Interviewer: The target is a bacterial DUF985 domain-containing protein: MTAQEYIQLLRLQPHPEGGYFAETYRSAEVIPHAALPERFSGERVFGTAIYFLLESKDVSALHRIQADEIWHFYAGGPLNVFVINPDASLRTIRLGNNLEKGEVFQAVVPAGCWFGSKPADGTEFSLVGCTVAPGFDFADLEMADRETLLAEFPQHRAVIDILTT

The starting binder is a 64-residue minibinder: NEADETLERWLDQFERMLKELERLKNKTNDPKDRKKYEKQLKQARKMMARIEKMMAKSKAKKQQ

In silico complex, binder last:
Amino acid sequence: MTAQEYIQLLRLQPHPEGGYFAETYRSAEVIPHAALPERFSGERVFGTAIYFLLESKDVSALHRIQADEIWHFYAGGPLNVFVINPDASLRTIRLGNNLEKGEVFQAVVPAGCWFGSKPADGTEFSLVGCTVAPGFDFADLEMADRETLLAEFPQHRAVIDILTT
Amino acid sequence: NEADETLERWLDQFERMLKELERLKNKTNDPKDRKKYEKQLKQARKMMARIEKMMAKSKAKKQQ
């Protein structure tokens, strides 16, 4: 099945950050602001889930959010998820279904880590899911500034150059 | 429909984000923090413009 067939069948929309996406779940219940950690700017739903599709030319640019994000592999070729940990180390997670080659079905990106993704070399597309709890809100989103990250993490220049503008 | 509801929700989320970033920018006395908030505001306004364009495209298709 091609990327375009998945986009049509799953009714995916262009994502403002790149790739294609559809929200498949948003909880009907809300966590009041007073019950959330102080880093949140307002109330949040309990959780959200999306389909997310990246084609060979697409990237998910480096960004961070205020909640943990779980990535789930569904179809296509492997997706590299890059995470800059709090200790400045770079973690590369290869999301995919070839377990013998060390690919994983699921990966957790902890709240506050810079992360981005790109299909592995030779991959036409990757179809994944992303779940976020407390639920995703663009108010939590911070896109990386290339020069700022290069100043803080010069050792990761190659990844930063690929995943920023 | 569901696509229109998603786009409207995204726009509302970005409007709340812009308000909070403006507040933080006006509150801070640190020039480095002010510059950071200004960059984030620029990014957020670009994303809002993309969402508005997507909404306009969706409405144009319904009128056909």

Where do they meet?

Designer: Binder helix 1 lies against the target's Q13, P16, F21, F138 and A139, with charged contacts at E23 and D137. Helix 2 reaches the target's loops around E17 and M143. Nothing here is measured: all structures and effects are computed predictions. Each design modifies the template, the best binder so far.

Interviewer: Binder Q13 touches target D137 and hydrogen-bonds to F138's backbone, while binder M47 rests on target E17, L141 and M143. What's the predicted effect of Q13M with M47N?

Designer: Negative, strongly. No reliable binding pose emerges. Losing a hydrogen bond or shortening a nonpolar side chain could be responsible.

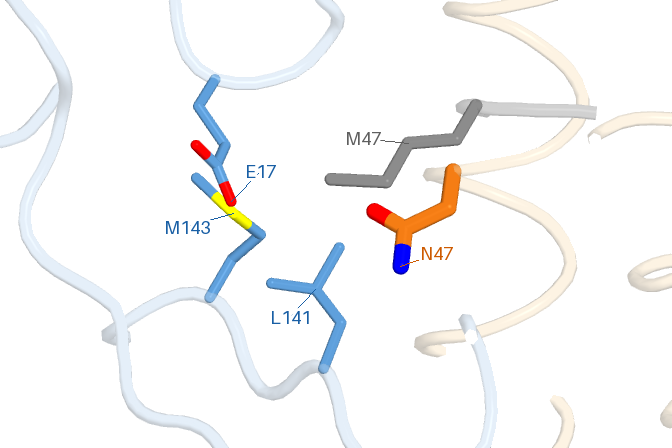
M47N beside target E17, L141 and M143, with old side chains gray, new ones orange and target residues blue. Only one of the repeated predictions is pictured each time, with dashes for its possible hydrogen bonds; the text follows the consensus of the predictions, so the two can differ.

Interviewer: Binder R9 forms a salt bridge with target E23 and lies against R26. Binder Q40 grazes target E142. Do R9Q and Q40Y hold the target more firmly?

Designer: No, less firmly, by prediction, and the placement is uncertain. Neutral glutamine cannot keep the salt bridge, though the bulky tyrosine may also matter.

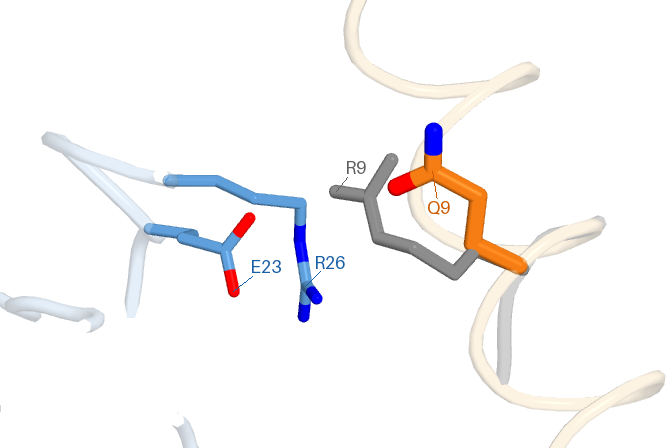
R9Q, overlaid on the template's pose, near target E23 and R26.

Interviewer: What would you expect from A3Q, M17L, R50K and E52Q? The first three positions touch target Q13, A139 and P16's backbone, respectively; E52 has no steady partner.

Designer: Expect stronger binding, probably. This becomes the template. Binder Q3 adds a hydrogen bond to target R11's backbone, L17 keeps A139, and K50 lies on P16 and pairs with E17. Q52 stays free, and binder M47 loses target M143. The new polar contacts plausibly help, but no substitution is isolated.

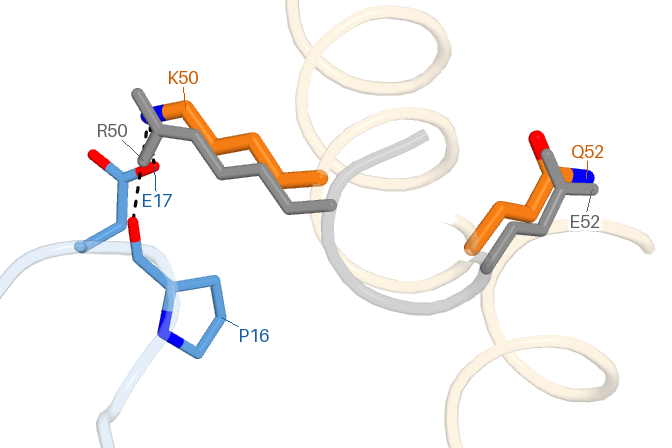
R50K and E52Q, shown with target P16 and E17.

Interviewer: Binder R9 pairs with target E23, F14 touches F138, Q40 now hydrogen-bonds to E142, and M54 touches P16. What's the modelled effect of R9Y, F14H, Q40I and M54F?

Designer: Strongly negative, with no dependable pose. The design gives up a charge and a hydrogen-bonding group and makes position 14 more polar, so the cause is unclear.

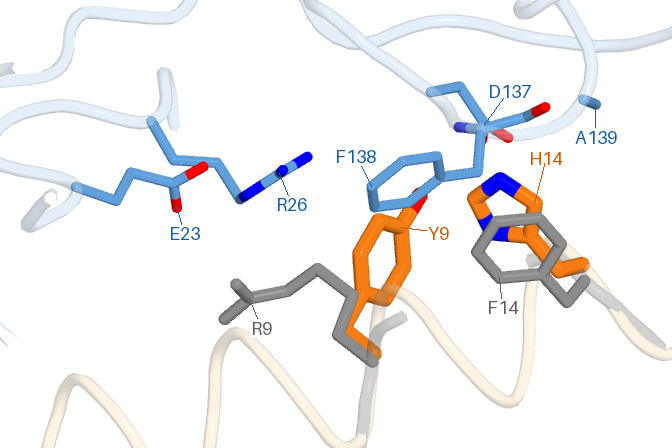
R9Y and F14H, overlaid on the template's pose, near target E23, R26 and F138.

Interviewer: Binder W10 sits on target P16, F21 and F138, and binder Q13 still meets D137 and F138. Is the grip firmer with W10M and Q13E?

Designer: Yes, the prediction is firmer, and both carry forward. The pose shifts: M10 touches target P16 and F138, while binder E13 and L17 lie on F138. Binder E2 reaches target R11 and Q3 reaches P14, although Q3's backbone contact with R11 and R9's salt bridge disappear. Replacing bulky tryptophan may let the helix settle differently.

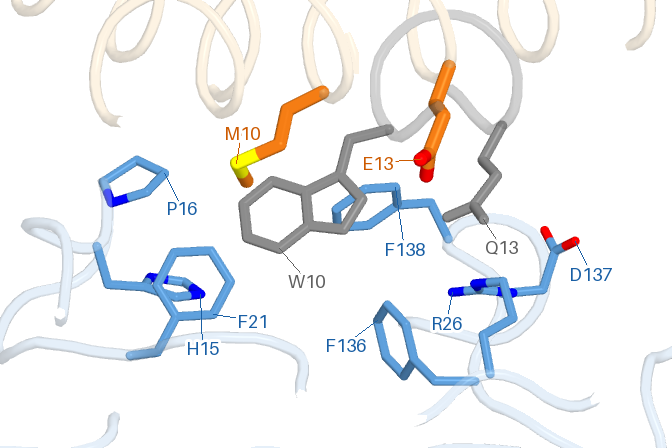
W10M and Q13E among target P16, F21, D137 and F138.

Interviewer: Binder L7 makes no lasting target contact. What would you expect from L7Y?

Designer: Probably stronger binding, so it joins the template. Y7 lies against target Q13 and hydrogen-bonds to P14's backbone. Binder T6 also gains target Q13, while E2 loses R11 and Q3 loses P14. Tyrosine's reach and hydroxyl seem to supply what leucine cannot.

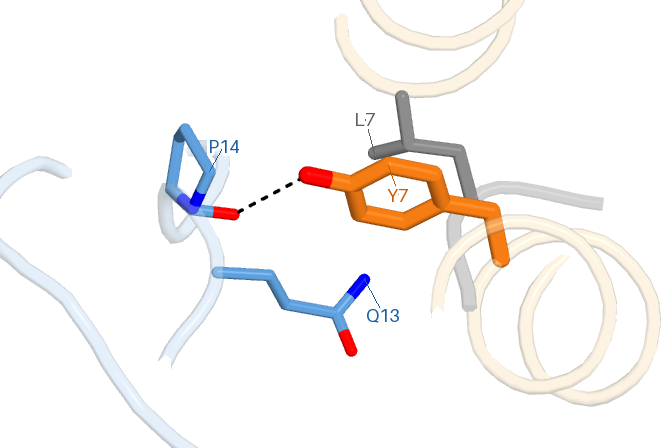
L7Y beside target Q13 and P14.

Interviewer: Binder M10 now covers target P16, F21 and F138, and M47 touches P16 and E17. Your prediction for M10L with M47K?

Designer: Negative, by a wide margin. The binder has no convincing placement. Branched leucine may fit poorly, or lysine may bring charge where nonpolar contact is preferred.

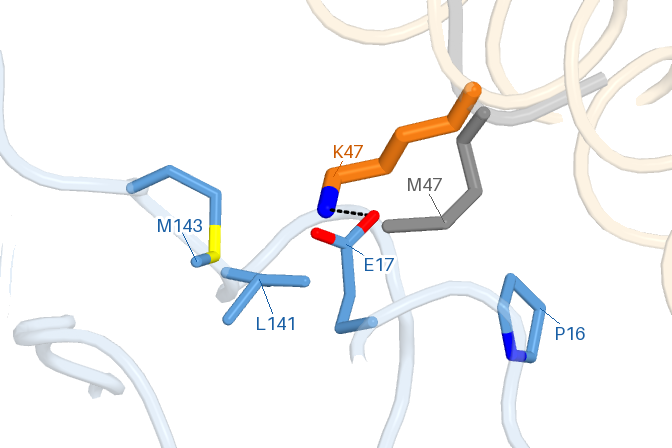
M47K near target P16, E17, L141 and M143.

Interviewer: Does M47L alone, at that same contact with target P16 and E17, bind more firmly?

Designer: No, about as firmly in the prediction, so the template keeps methionine. Leucine retains E17 but loses P16, suggesting some freedom among nonpolar side chains here.

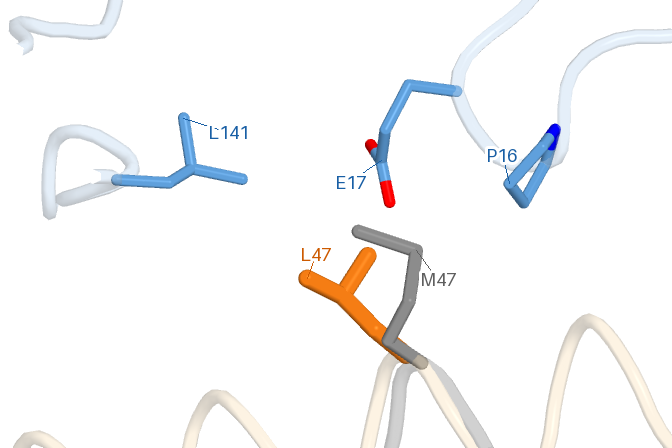
M47L near target P16, E17 and L141.

Interviewer: Binder R9 now only brushes target E23, M10 covers P16, F21 and F138, E13 touches F138, and K39 pairs with E142. What should R9E, M10H, E13S and K39L do?

Designer: Expect much weaker binding, with no trustworthy pose. Glutamate could repel target E23, histidine and serine may cover the aromatic patch poorly, and leucine cannot form a salt bridge.

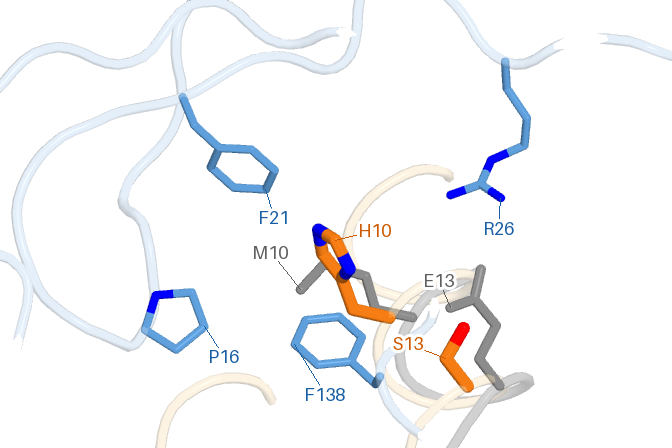
M10H and E13S with target P16, F21, R26 and F138.

Interviewer: Binder Y7 engages target Q13 and P14, and K50 meets P16 and E17. What's the computed effect of Y7Q and K50M?

Designer: Sharply negative. Q7 merely skims target Q13, without the P14 hydrogen bond. M50 keeps P16 but loses the E17 salt bridge, and binder Q3 loses a backbone hydrogen bond to target Q13. These polar losses probably add up.

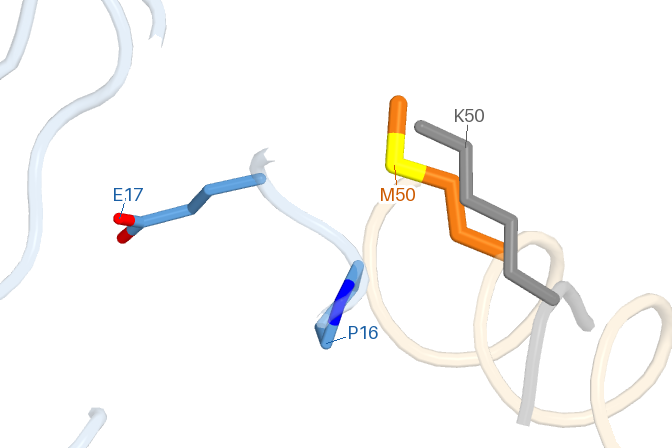
K50M beside target P16 and E17.

Interviewer: With Y7 on target Q13 and P14, and binder L17 on F138 and A139, would Y7R and L17F tighten binding?

Designer: No, predicted binding is far looser, and the pose is unresolved. Flexible arginine may not replace tyrosine's ring, or phenylalanine may crowd target A139.

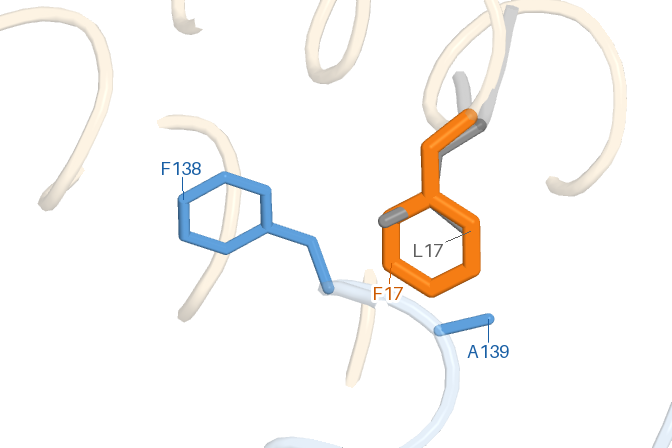
L17F beside target F138 and A139.

Interviewer: Binder M10 contacts target P16, F21 and F138, and M54 contacts P14, H15 and P16. What do you expect from M10F with M54L?

Designer: Stronger binding, probably, and this is the new template. F10 keeps target F21 and F138, and L54 keeps P14 and P16. The contacts alone don't explain the gain, though a ring may fit snugly against the two target phenylalanines.

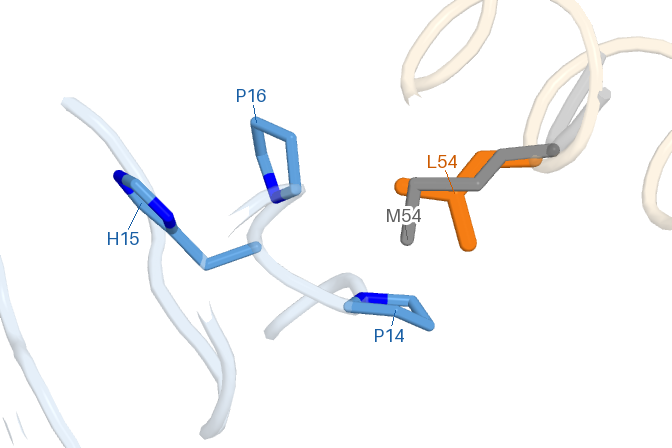
M54L beside target P14, H15 and P16.

Interviewer: Binder F10 and L54 sit there, F14 touches target F138, and Q43 lies on M143 and hydrogen-bonds to its backbone. What's the predicted effect of F10I, F14H, Q43R and L54Y?

Designer: Very negative. All four keep their neighbors, but R43 lacks the hydrogen bond. Binder E2 loses its salt bridge to target R11, other contacts near the binder's start rearrange, and binder E13 approaches the like-charged target D137. The cost may be spread widely.

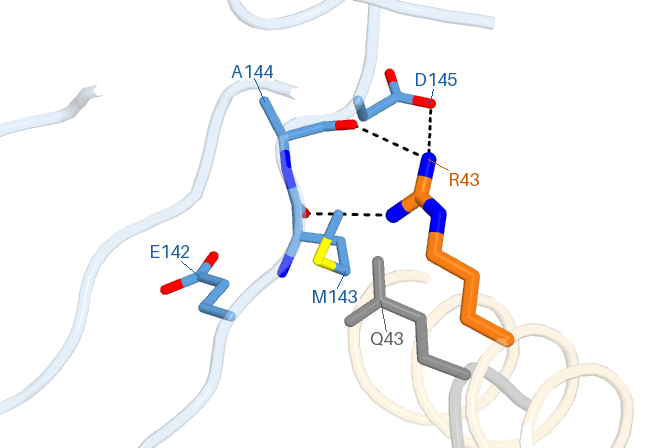
Q43R near target E142, M143, A144 and D145.

Interviewer: Binder E15 has no steady contact, and Q43 holds target M143. Do E15Q and Q43F bind more firmly?

Designer: No, less firmly, as modelled. Q15 stays free, and binder Q3 gains a hydrogen bond to target R11's backbone. F43 touches target L141 and M143, but its ring cannot keep glutamine's hydrogen bond, a likely cost.

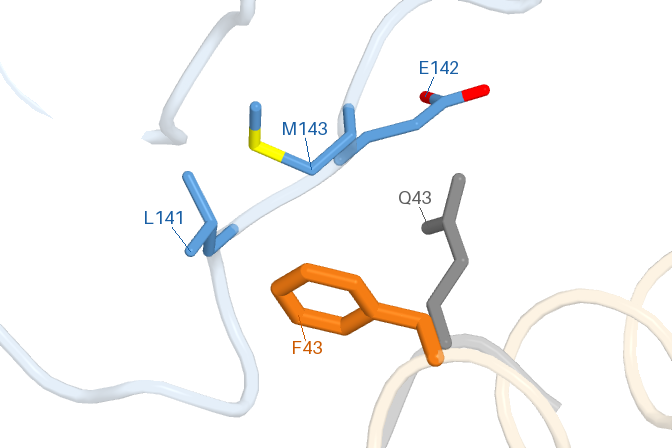
Q43F, from the design with E15Q, near target L141, E142 and M143.

Interviewer: Binder E2 pairs with target R11, and binder E13 rests on F138. What would you expect from E2R and E13Y?

Designer: Much weaker binding, most likely. R2 loses its partner. Y13 contacts target F138 and A139 and hydrogen-bonds to their backbones, but binder L17 loses both. Charge reversal and displaced leucine may outweigh the new bonds.

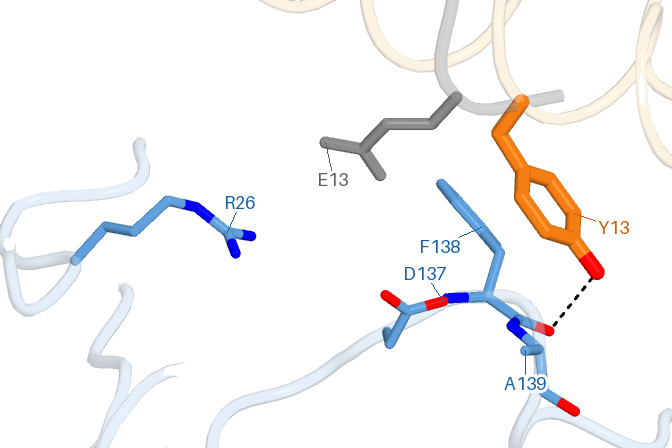
E13Y near target R26, D137, F138 and A139.

Interviewer: And Q43F alone, replacing the glutamine on target M143?

Designer: Negative, by prediction. F43 again touches target L141 and M143 without the hydrogen bond. This substitution is enough to account for the decline alongside E15Q, and extra nonpolar contact apparently doesn't compensate.

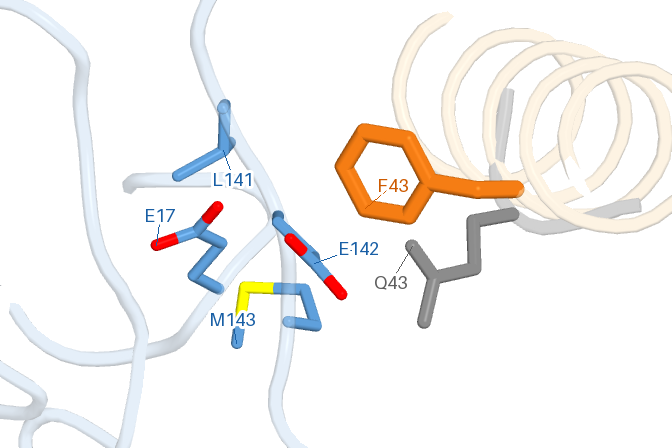
Q43F alone, near target E17, L141, E142 and M143.

Interviewer: Which design is best overall?

Designer: The template that gains M10F and M54L, with a confidently modelled interface and far better predicted binding than the start: NEQDETYERFLDEFERLLKELERLKNKTNDPKDRKKYEKQLKQARKMMAKIQKLMAKSKAKKQQ

It carries A3Q, L7Y, W10F, Q13E, M17L, R50K, E52Q and M54L.

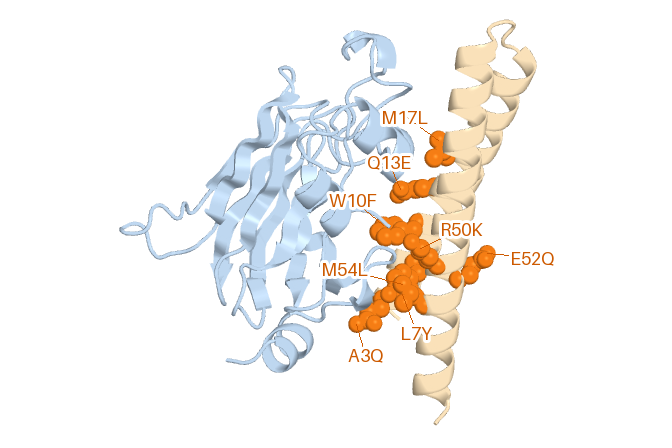
The final complex, with target pale blue, binder pale orange and substituted side chains as orange spheres.

Interviewer: What does this target want from a binder?

Designer: The predictions favor nonpolar cover for the target's F21, F138 and A139, from binder F10, F14 and L17, and for its P14–P16 stretch, from I51, L54 and M47, where leucine is tolerated. Around that, they favor tyrosine at binder position 7 and glutamine at 43, each hydrogen-bonding to target backbone; single substitutions support both.

Less directly, they favor complementary charges: binder E2 with target R11, R9 with E23, K39 with E142, and K50 with E17. They argue against trading hydrogen bonds for bulk, reversing those charges, or putting polar side chains at binder positions 10, 14 and 47, though most of these warnings come from combined substitutions.